Target, an addiction module antitoxin from Alphaproteobacteria: MNVNFTPQARDDLAAIRDWIAQDDERAAEKVVARVVQTAMMFGQFPLLGRAGVVEGTREFSVVGLPYLIVYRIESDIEVDVLTIIHTRRMYPAE

Starting binder, a nanobody (VHH): EVQLVESGGGVVQPGGSLRLSCAASGFIIVFNYMSWVRQAPGKGPEWVSRIRGYSGDTYYADSVKGRFTISRDNSKNTLYLQMNSLRPEDTALYYCARWSGLSGKMISSSQGTLVTVSS

The site comprised a helix bearing target Q8, D12, A15, I16 and W19, a largely hydrophobic sheet including L68, V70, I85 and the acidic E59, a loop carrying V53 and V54, and a tail from T87 to E94. Every structure and binding outcome described here was computed rather than measured. Numbering runs sequentially along each chain, without an antibody scheme, and all substitutions were in the binder.

At the start, binder F31 and Y54 lay against the sheet and loop, and N32 hydrogen-bonded to the helix. Binder L102 reached both helix and tail, while Y33, R52 and W99 also met the tail.

## Candidate 1: Y54I

With Y54I, the binder's affinity was predicted to fall. The tyrosine had rested against target V53, L68, V70 and I85 and hydrogen-bonded to E59 and the V53 backbone. Isoleucine offered hydrophobic bulk but no polar group, and the complex could no longer be placed reliably. Losing those hydrogen bonds was a plausible cause. The starting design remained the running best.

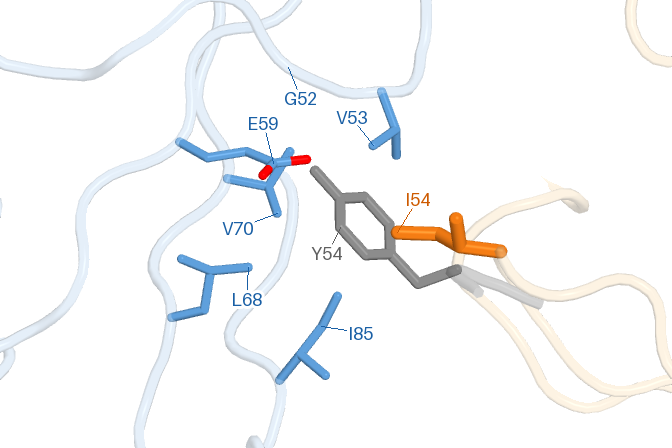
Y54I is shown with the old side chain in gray, the new one in orange, and target V53, E59, L68, V70 and I85 in blue. Only one of the repeated predictions is pictured each time, with dashes for its possible hydrogen bonds; a bond that most other predictions lack is treated as absent in the text.

## Candidate 2: G53S

Predicted binding after G53S was better than that of the running best. Glycine had made no lasting contact, and serine only grazed target I85, while binder R52 lost its packing against target M90. These contacts did not explain the gain, although serine may have steadied the loop by restricting its backbone while adding little bulk. G53S was carried forward.

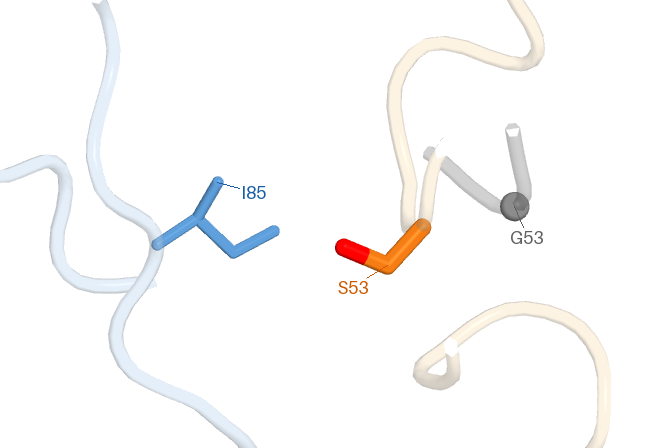
G53S is shown beside target I85.

## Candidate 3: I28E, R52N, S53G, L102N

When I28E, R52N, S53G and L102N were made, the binder was predicted to bind about equally well. Binder position 28 stayed off the target, and shortening R52 removed hydrogen bonds to the backbone of target H86 and R89. Binder N102 kept target A15 and I16 but exchanged leucine's other contacts for a hydrogen bond to the I84 backbone. That bond may have offset the losses. None of the four was kept.

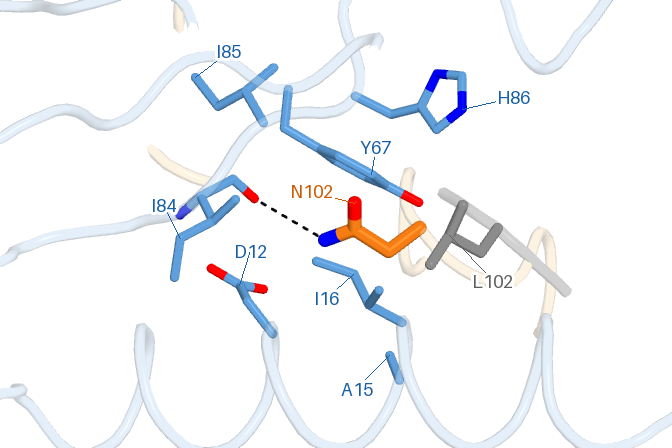
L102N is shown among target A15, I16, I84 and H86.

## Candidate 4: R50P, Y54W, S100R, S103D

With R50P, Y54W, S100R and S103D, computed affinity fell sharply, and no dependable binding arrangement emerged. Of the replaced residues, only binder Y54 had been extensively engaged. Tryptophan may have been too large for its place on the target sheet, or proline may have distorted the binder strand at position 50. The effects could not be separated.

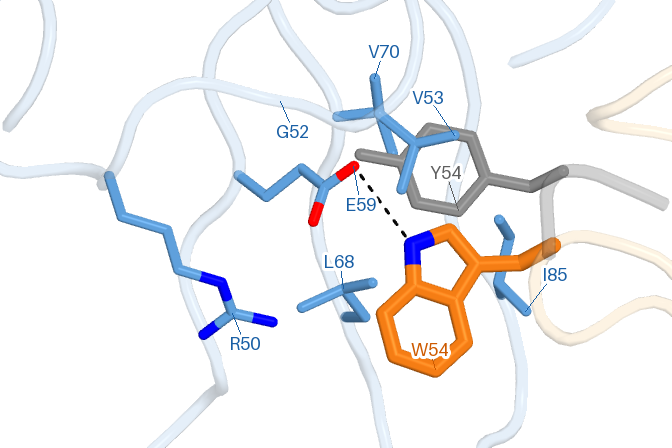
Y54W is shown with target V53, E59, L68, V70 and I85.

## Candidate 5: G101N, L102P, K105R, I107L

Modelled binding after G101N, L102P, K105R and I107L surpassed that of the running best. Where glycine had skimmed the tail, binder N101 lay against target H86 and Y91 and hydrogen-bonded to the latter. Binder P102 kept leucine's contacts and added a backbone hydrogen bond to target Y91, although binder G104 lost its own.

Binder R105 and L107 made no persistent contact, but Y33, W47 and R50 gained packing against the tail. Proline's ring restricts the backbone, so it may have held the loop in a suitable shape, though this candidate isolated no single substitution. All four joined G53S in the running best.

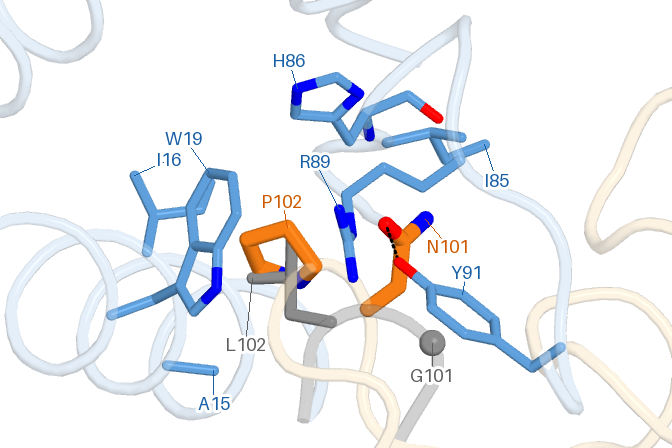
L102P and G101N are shown with target A15, I16, W19, H86, R89 and Y91.

## Candidate 6: R50Y, S53G, S55K, N101S

Once R50Y, S53G, S55K and N101S were made, the binder was expected to bind far worse. Binder R50 had lain along target M90, Y91 and P92 and formed a salt bridge with E94, which neutral tyrosine could not reproduce. The set also undid the helpful serine at binder position 53 and shortened N101. With no trustworthy model of the complex, the cause remained uncertain.

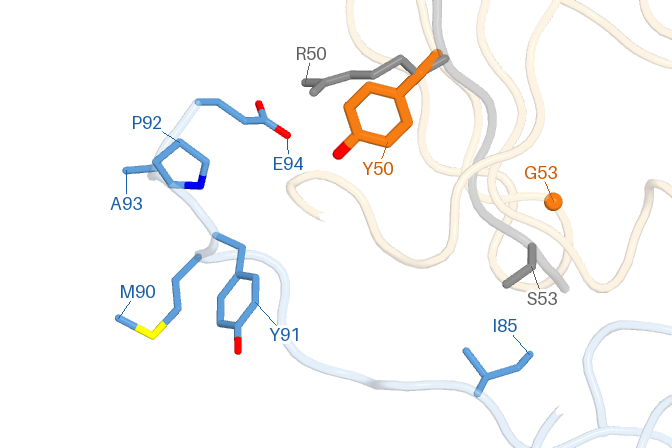
R50Y and S53G are shown with target I85, M90, Y91, P92 and E94.

## Candidate 7: R50E

With R50E alone, predicted affinity dropped. Glutamate retained packing against target Y91 but lost M90, P92 and the salt bridge to E94. Binder Y33, R52 and W99 each lost a tail contact too. Reversing the charge near an acidic target residue probably loosened this whole patch, and arginine stayed.

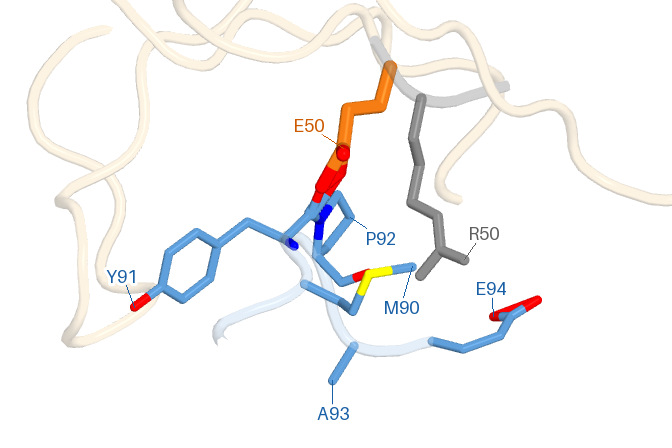
R50E is shown beside target M90 through E94.

## Candidate 8: N32R, R52S, S53W, S100V

Computed binding after N32R, R52S, S53W and S100V was far worse than that of the running best. Binder N32 had hydrogen-bonded to target Q8, and binder R52 to the target R89 backbone. Both donors were replaced while a bulky ring entered binder position 53. Lost bonds or crowding could have contributed, but the new complex was too uncertain to tell.

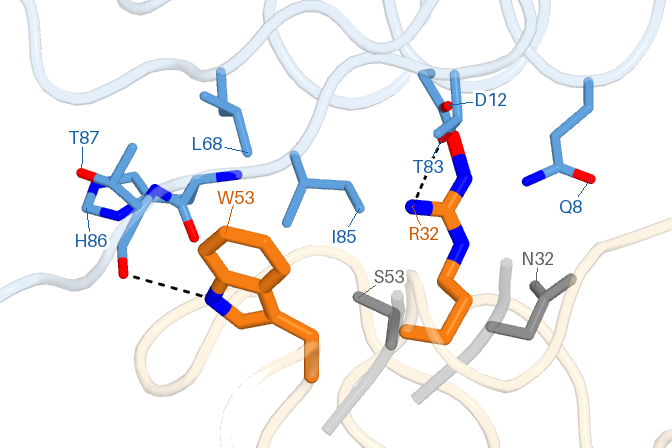
S53W and N32R are shown with target Q8, D12, I85 and H86.

## Candidate 9: S53V

When S53V was made, the binder was predicted to bind worse. Valine lost serine's light touch on target I85. Next door, binder Y54 no longer packed against target G52 and E59, and binder N101 lost packing against target Y91. The branched, nonpolar side chain seemed to disturb its surroundings more than a new contact between binder V30 and target V54 could repay.

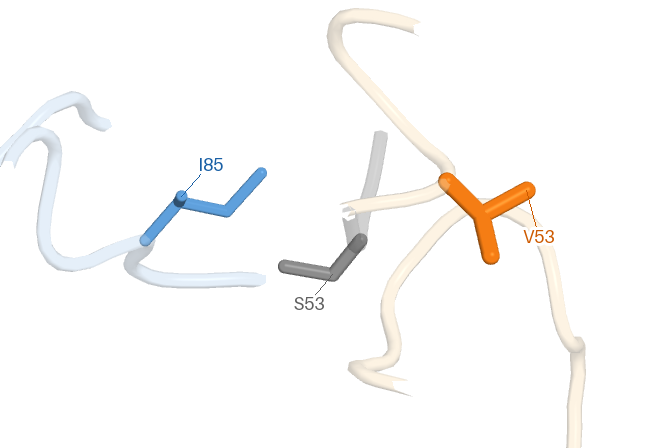
S53V is shown beside target I85.

## Candidate 10: N32R

With N32R on its own, modelled affinity declined. Arginine gained a salt bridge to target D12, but merely leaned against Q8, where asparagine had formed a hydrogen bond. Binder P102 also lost contact with target A15. A short, well-placed amide apparently suited this helix better than a long, flexible side chain, even one of complementary charge.

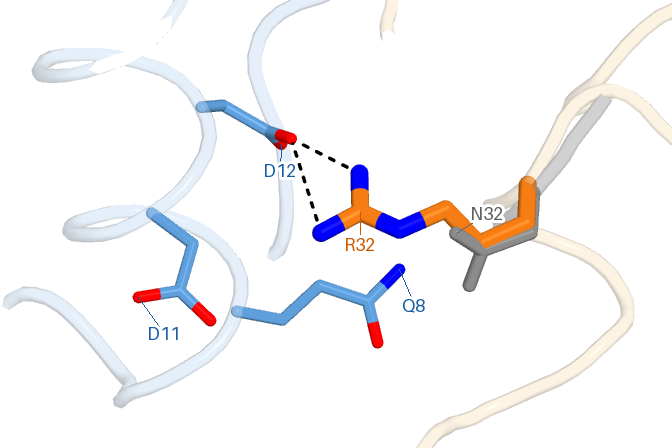
N32R is shown with target Q8, D11 and D12.

## Candidate 11: P102L

Predicted binding after the reversion P102L was worse than that of the running best. Leucine picked up target D12 but lost W19 and the backbone hydrogen bond to Y91. Binder V30 and F31 gained hydrophobic contacts, whereas W47 and R50 lost some of their hold on the tail. This isolated one substitution from candidate 5 and supported a contribution from proline itself, perhaps through loop shape.

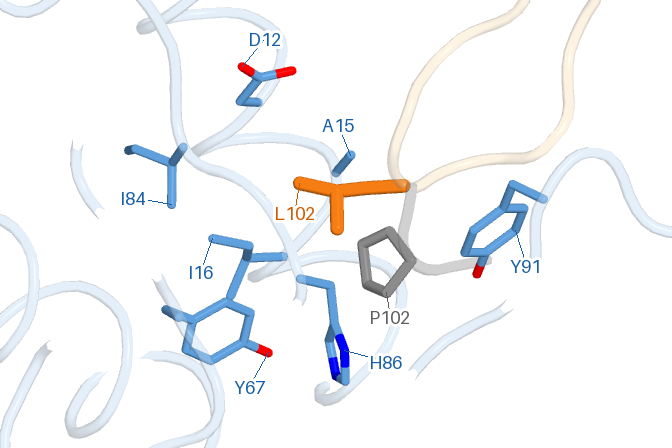
P102L is shown among target D12, A15, I16, H86 and Y91.

## Candidate 12: Y59D

After Y59D was made, the binder was expected to bind about as well as before. Aspartate still touched target M90, suggesting that the aromatic ring was dispensable there. Other contacts were traded: binder R52 gained target R88, for example, while binder Y33 lost target M90. With no clear benefit, the substitution was not kept.

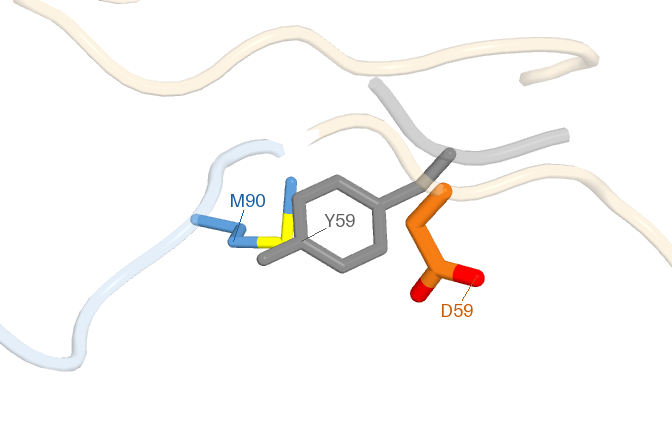
Y59D is shown beside target M90.

## Candidate 13: S53F

With S53F, computed affinity fell steeply. Serine had only brushed target I85, and with phenylalanine the binder found no credible placement. Together with the valine result, this suggested little room at binder position 53. A residue with hardly any target contact could still be very sensitive to size.

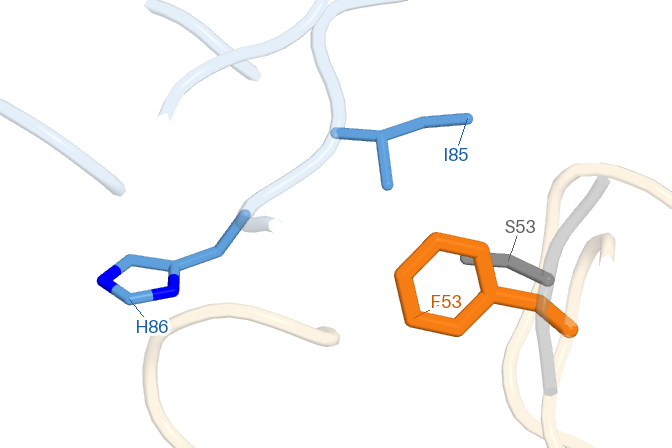
S53F is shown with target I85 and H86.

## Candidate 14: P102V

Modelled binding after P102V was on par with that of the running best. Valine kept target A15, I16 and the backbone bond to R89, and traded W19, H86 and the Y91 bond for packing against Y67 and I85. A compact hydrophobic residue thus seemed able to stand in for proline where the longer leucine had not. Proline was retained.

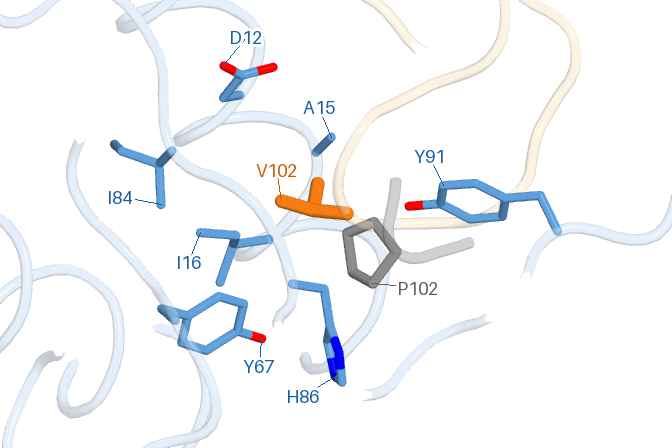
P102V is shown among target A15, I16, Y67, H86 and Y91.

## Candidate 15: Y54H, S100Q, P102W, S103D

When Y54H, S100Q, P102W and S103D were made, the binder was predicted to bind about equally well. Binder H54 kept a hydrogen bond to target E59 with less packing, and binder Q100 bonded to target D11 and D12. Binder W102 spread from the helix to target Y67, I84 and I85, while binder D103 met target A15 instead of W19. The binder also shifted on the target, so the new contacts may simply have replaced old ones. The set was not adopted.

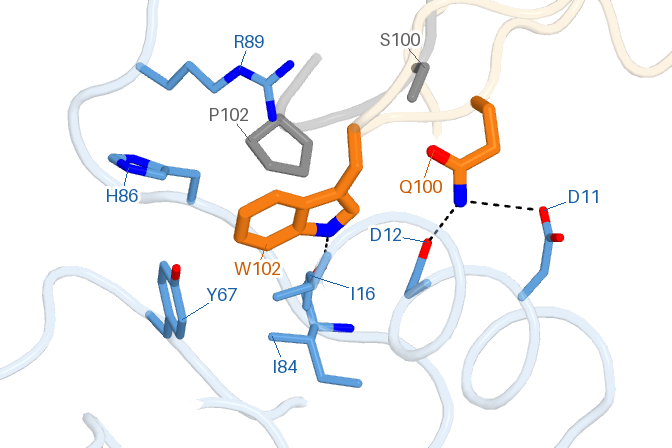
P102W and S100Q are shown with target D11, D12, I16, Y67, I84 and H86.

## Candidate 16: Y33F, R50Q, Y54E, W99K

With Y33F, R50Q, Y54E and W99K, expected affinity dropped greatly, and the binder's position could not be established. Binder Y33, R50 and W99 had all gripped the tail, and they lost a hydroxyl, a charge and an aromatic ring, respectively. Binder E54 would also have put a negative charge near target E59. Any of these could have hurt.

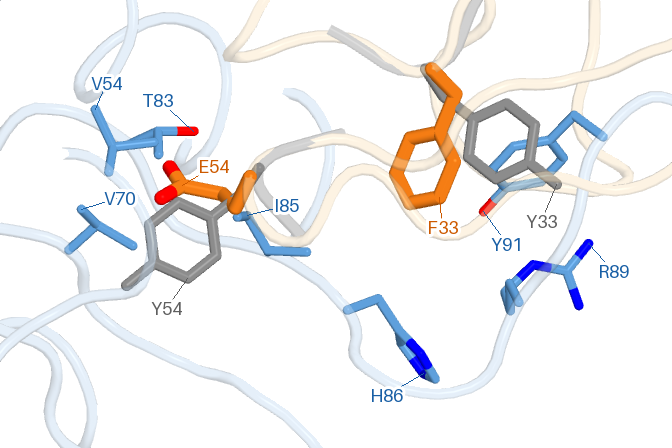
Y54E and Y33F are laid onto the earlier design's pose, with target V54, V70, I85, R89 and Y91.

## Candidate 17: Y54R, S55F, R98K, W99Q

Computed binding after Y54R, S55F, R98K and W99Q was weaker than that of the running best. Binder R54 formed a salt bridge with target E59 but came close to the target's own positively charged R50. Binder F55 gained target T87, while binder K98 and Q99 made no stable contact, forfeiting tryptophan's packing against target Y91 and P92. Repulsion and a looser tail may have outweighed the gains.

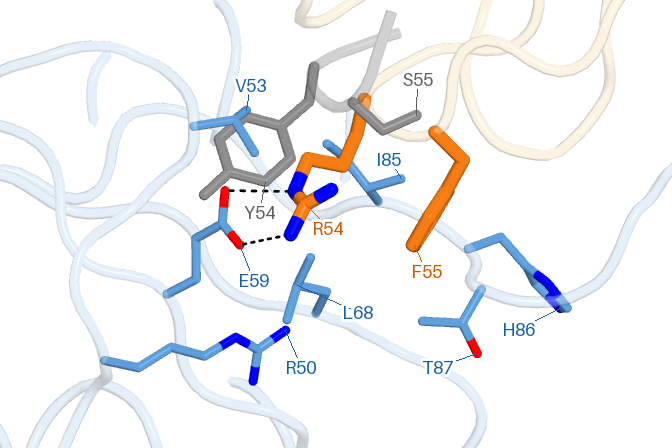
Y54R and S55F are shown with target R50, V53, E59, I85 and T87.

## Candidate 18: G104A

Once G104A was made, the binder was predicted to bind less well. Glycine's faint contact with target Y91 gave way to an equally faint one with R89, and binder Y33, W47 and R50 lost the tail packing gained in candidate 5. The added methyl group may have hindered a loop conformation that glycine adopted easily. Glycine stayed.

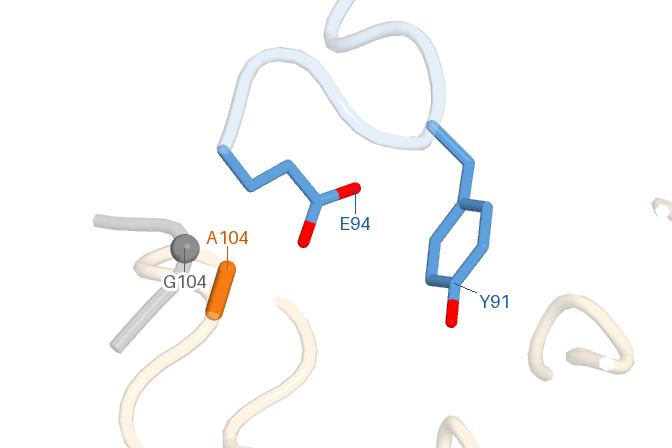
G104A is shown with target Y91 and E94.

## Candidate 19: Y54N

With Y54N, predicted affinity rose greatly. Asparagine kept the hydrogen bond to target E59 and the contact with I85, while giving up the rest of tyrosine's broad packing. Binder F31 gained target V54 and T57 but lost T83, and binder R50 gained a bond to the target Y91 backbone.

The contacts alone did not explain so large a gain. A small, neutral amide may have satisfied target E59 while letting neighbouring residues settle more comfortably, something nonpolar isoleucine could not do. This candidate became the running best.

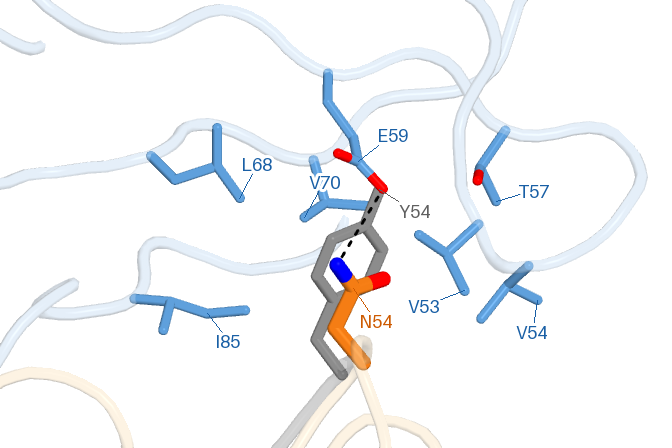
Y54N is shown with target V53, V54, T57, E59 and I85.

## The final design and the target's preferences

The best design overall was candidate 19: EVQLVESGGGVVQPGGSLRLSCAASGFIIVFNYMSWVRQAPGKGPEWVSRIRSNSGDTYYADSVKGRFTISRDNSKNTLYLQMNSLRPEDTALYYCARWSNPSGRMLSSSQGTLVTVSS

It carried G53S, Y54N, G101N, L102P, K105R and I107L. Its interface was modelled with confidence, and it was predicted to bind far better than the starting nanobody.

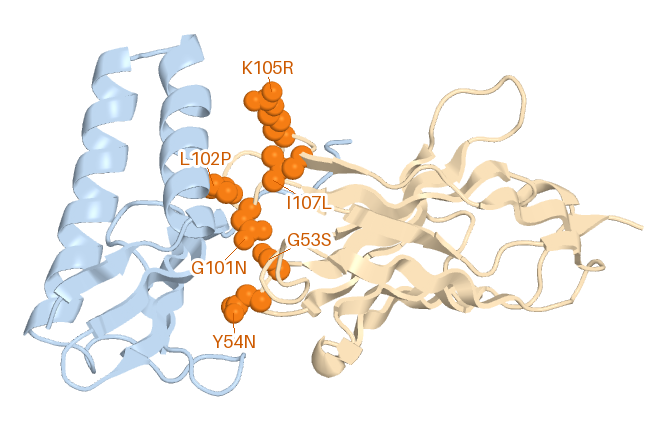
The final complex is shown with the target in pale blue, the binder in pale orange, and side chains that differ from the start as orange spheres.

At the target sheet, the predictions favored small, neutral, polar binder residues: serine at 53, and asparagine at 54 to hydrogen-bond with target E59. Binder F31, which was never varied, supplied hydrophobic packing nearby. At the helix, they favored binder N32 opposite target Q8, and a compact proline or valine at binder position 102 against target I16. In that same binder loop, glycine was preferred at 104, and N101 bonded to target T83, H86 and Y91, though it was never tested alone.

Along the target tail, the predictions favored arginine at binder position 50, which joined R52 in bonding to the target backbone. The binder's aromatic Y33, W47 and W99 covered target M90 to P92, although their individual worth was not isolated, and binder position 59 tolerated aspartate.

In the binder, the predictions argued against a negative charge at 50, valine or phenylalanine at 53, isoleucine at 54, arginine at 32, leucine at 102 and even alanine at 104. Overall, they favored well-placed hydrogen bonds and an undisturbed hold on the tail over added bulk or new salt bridges.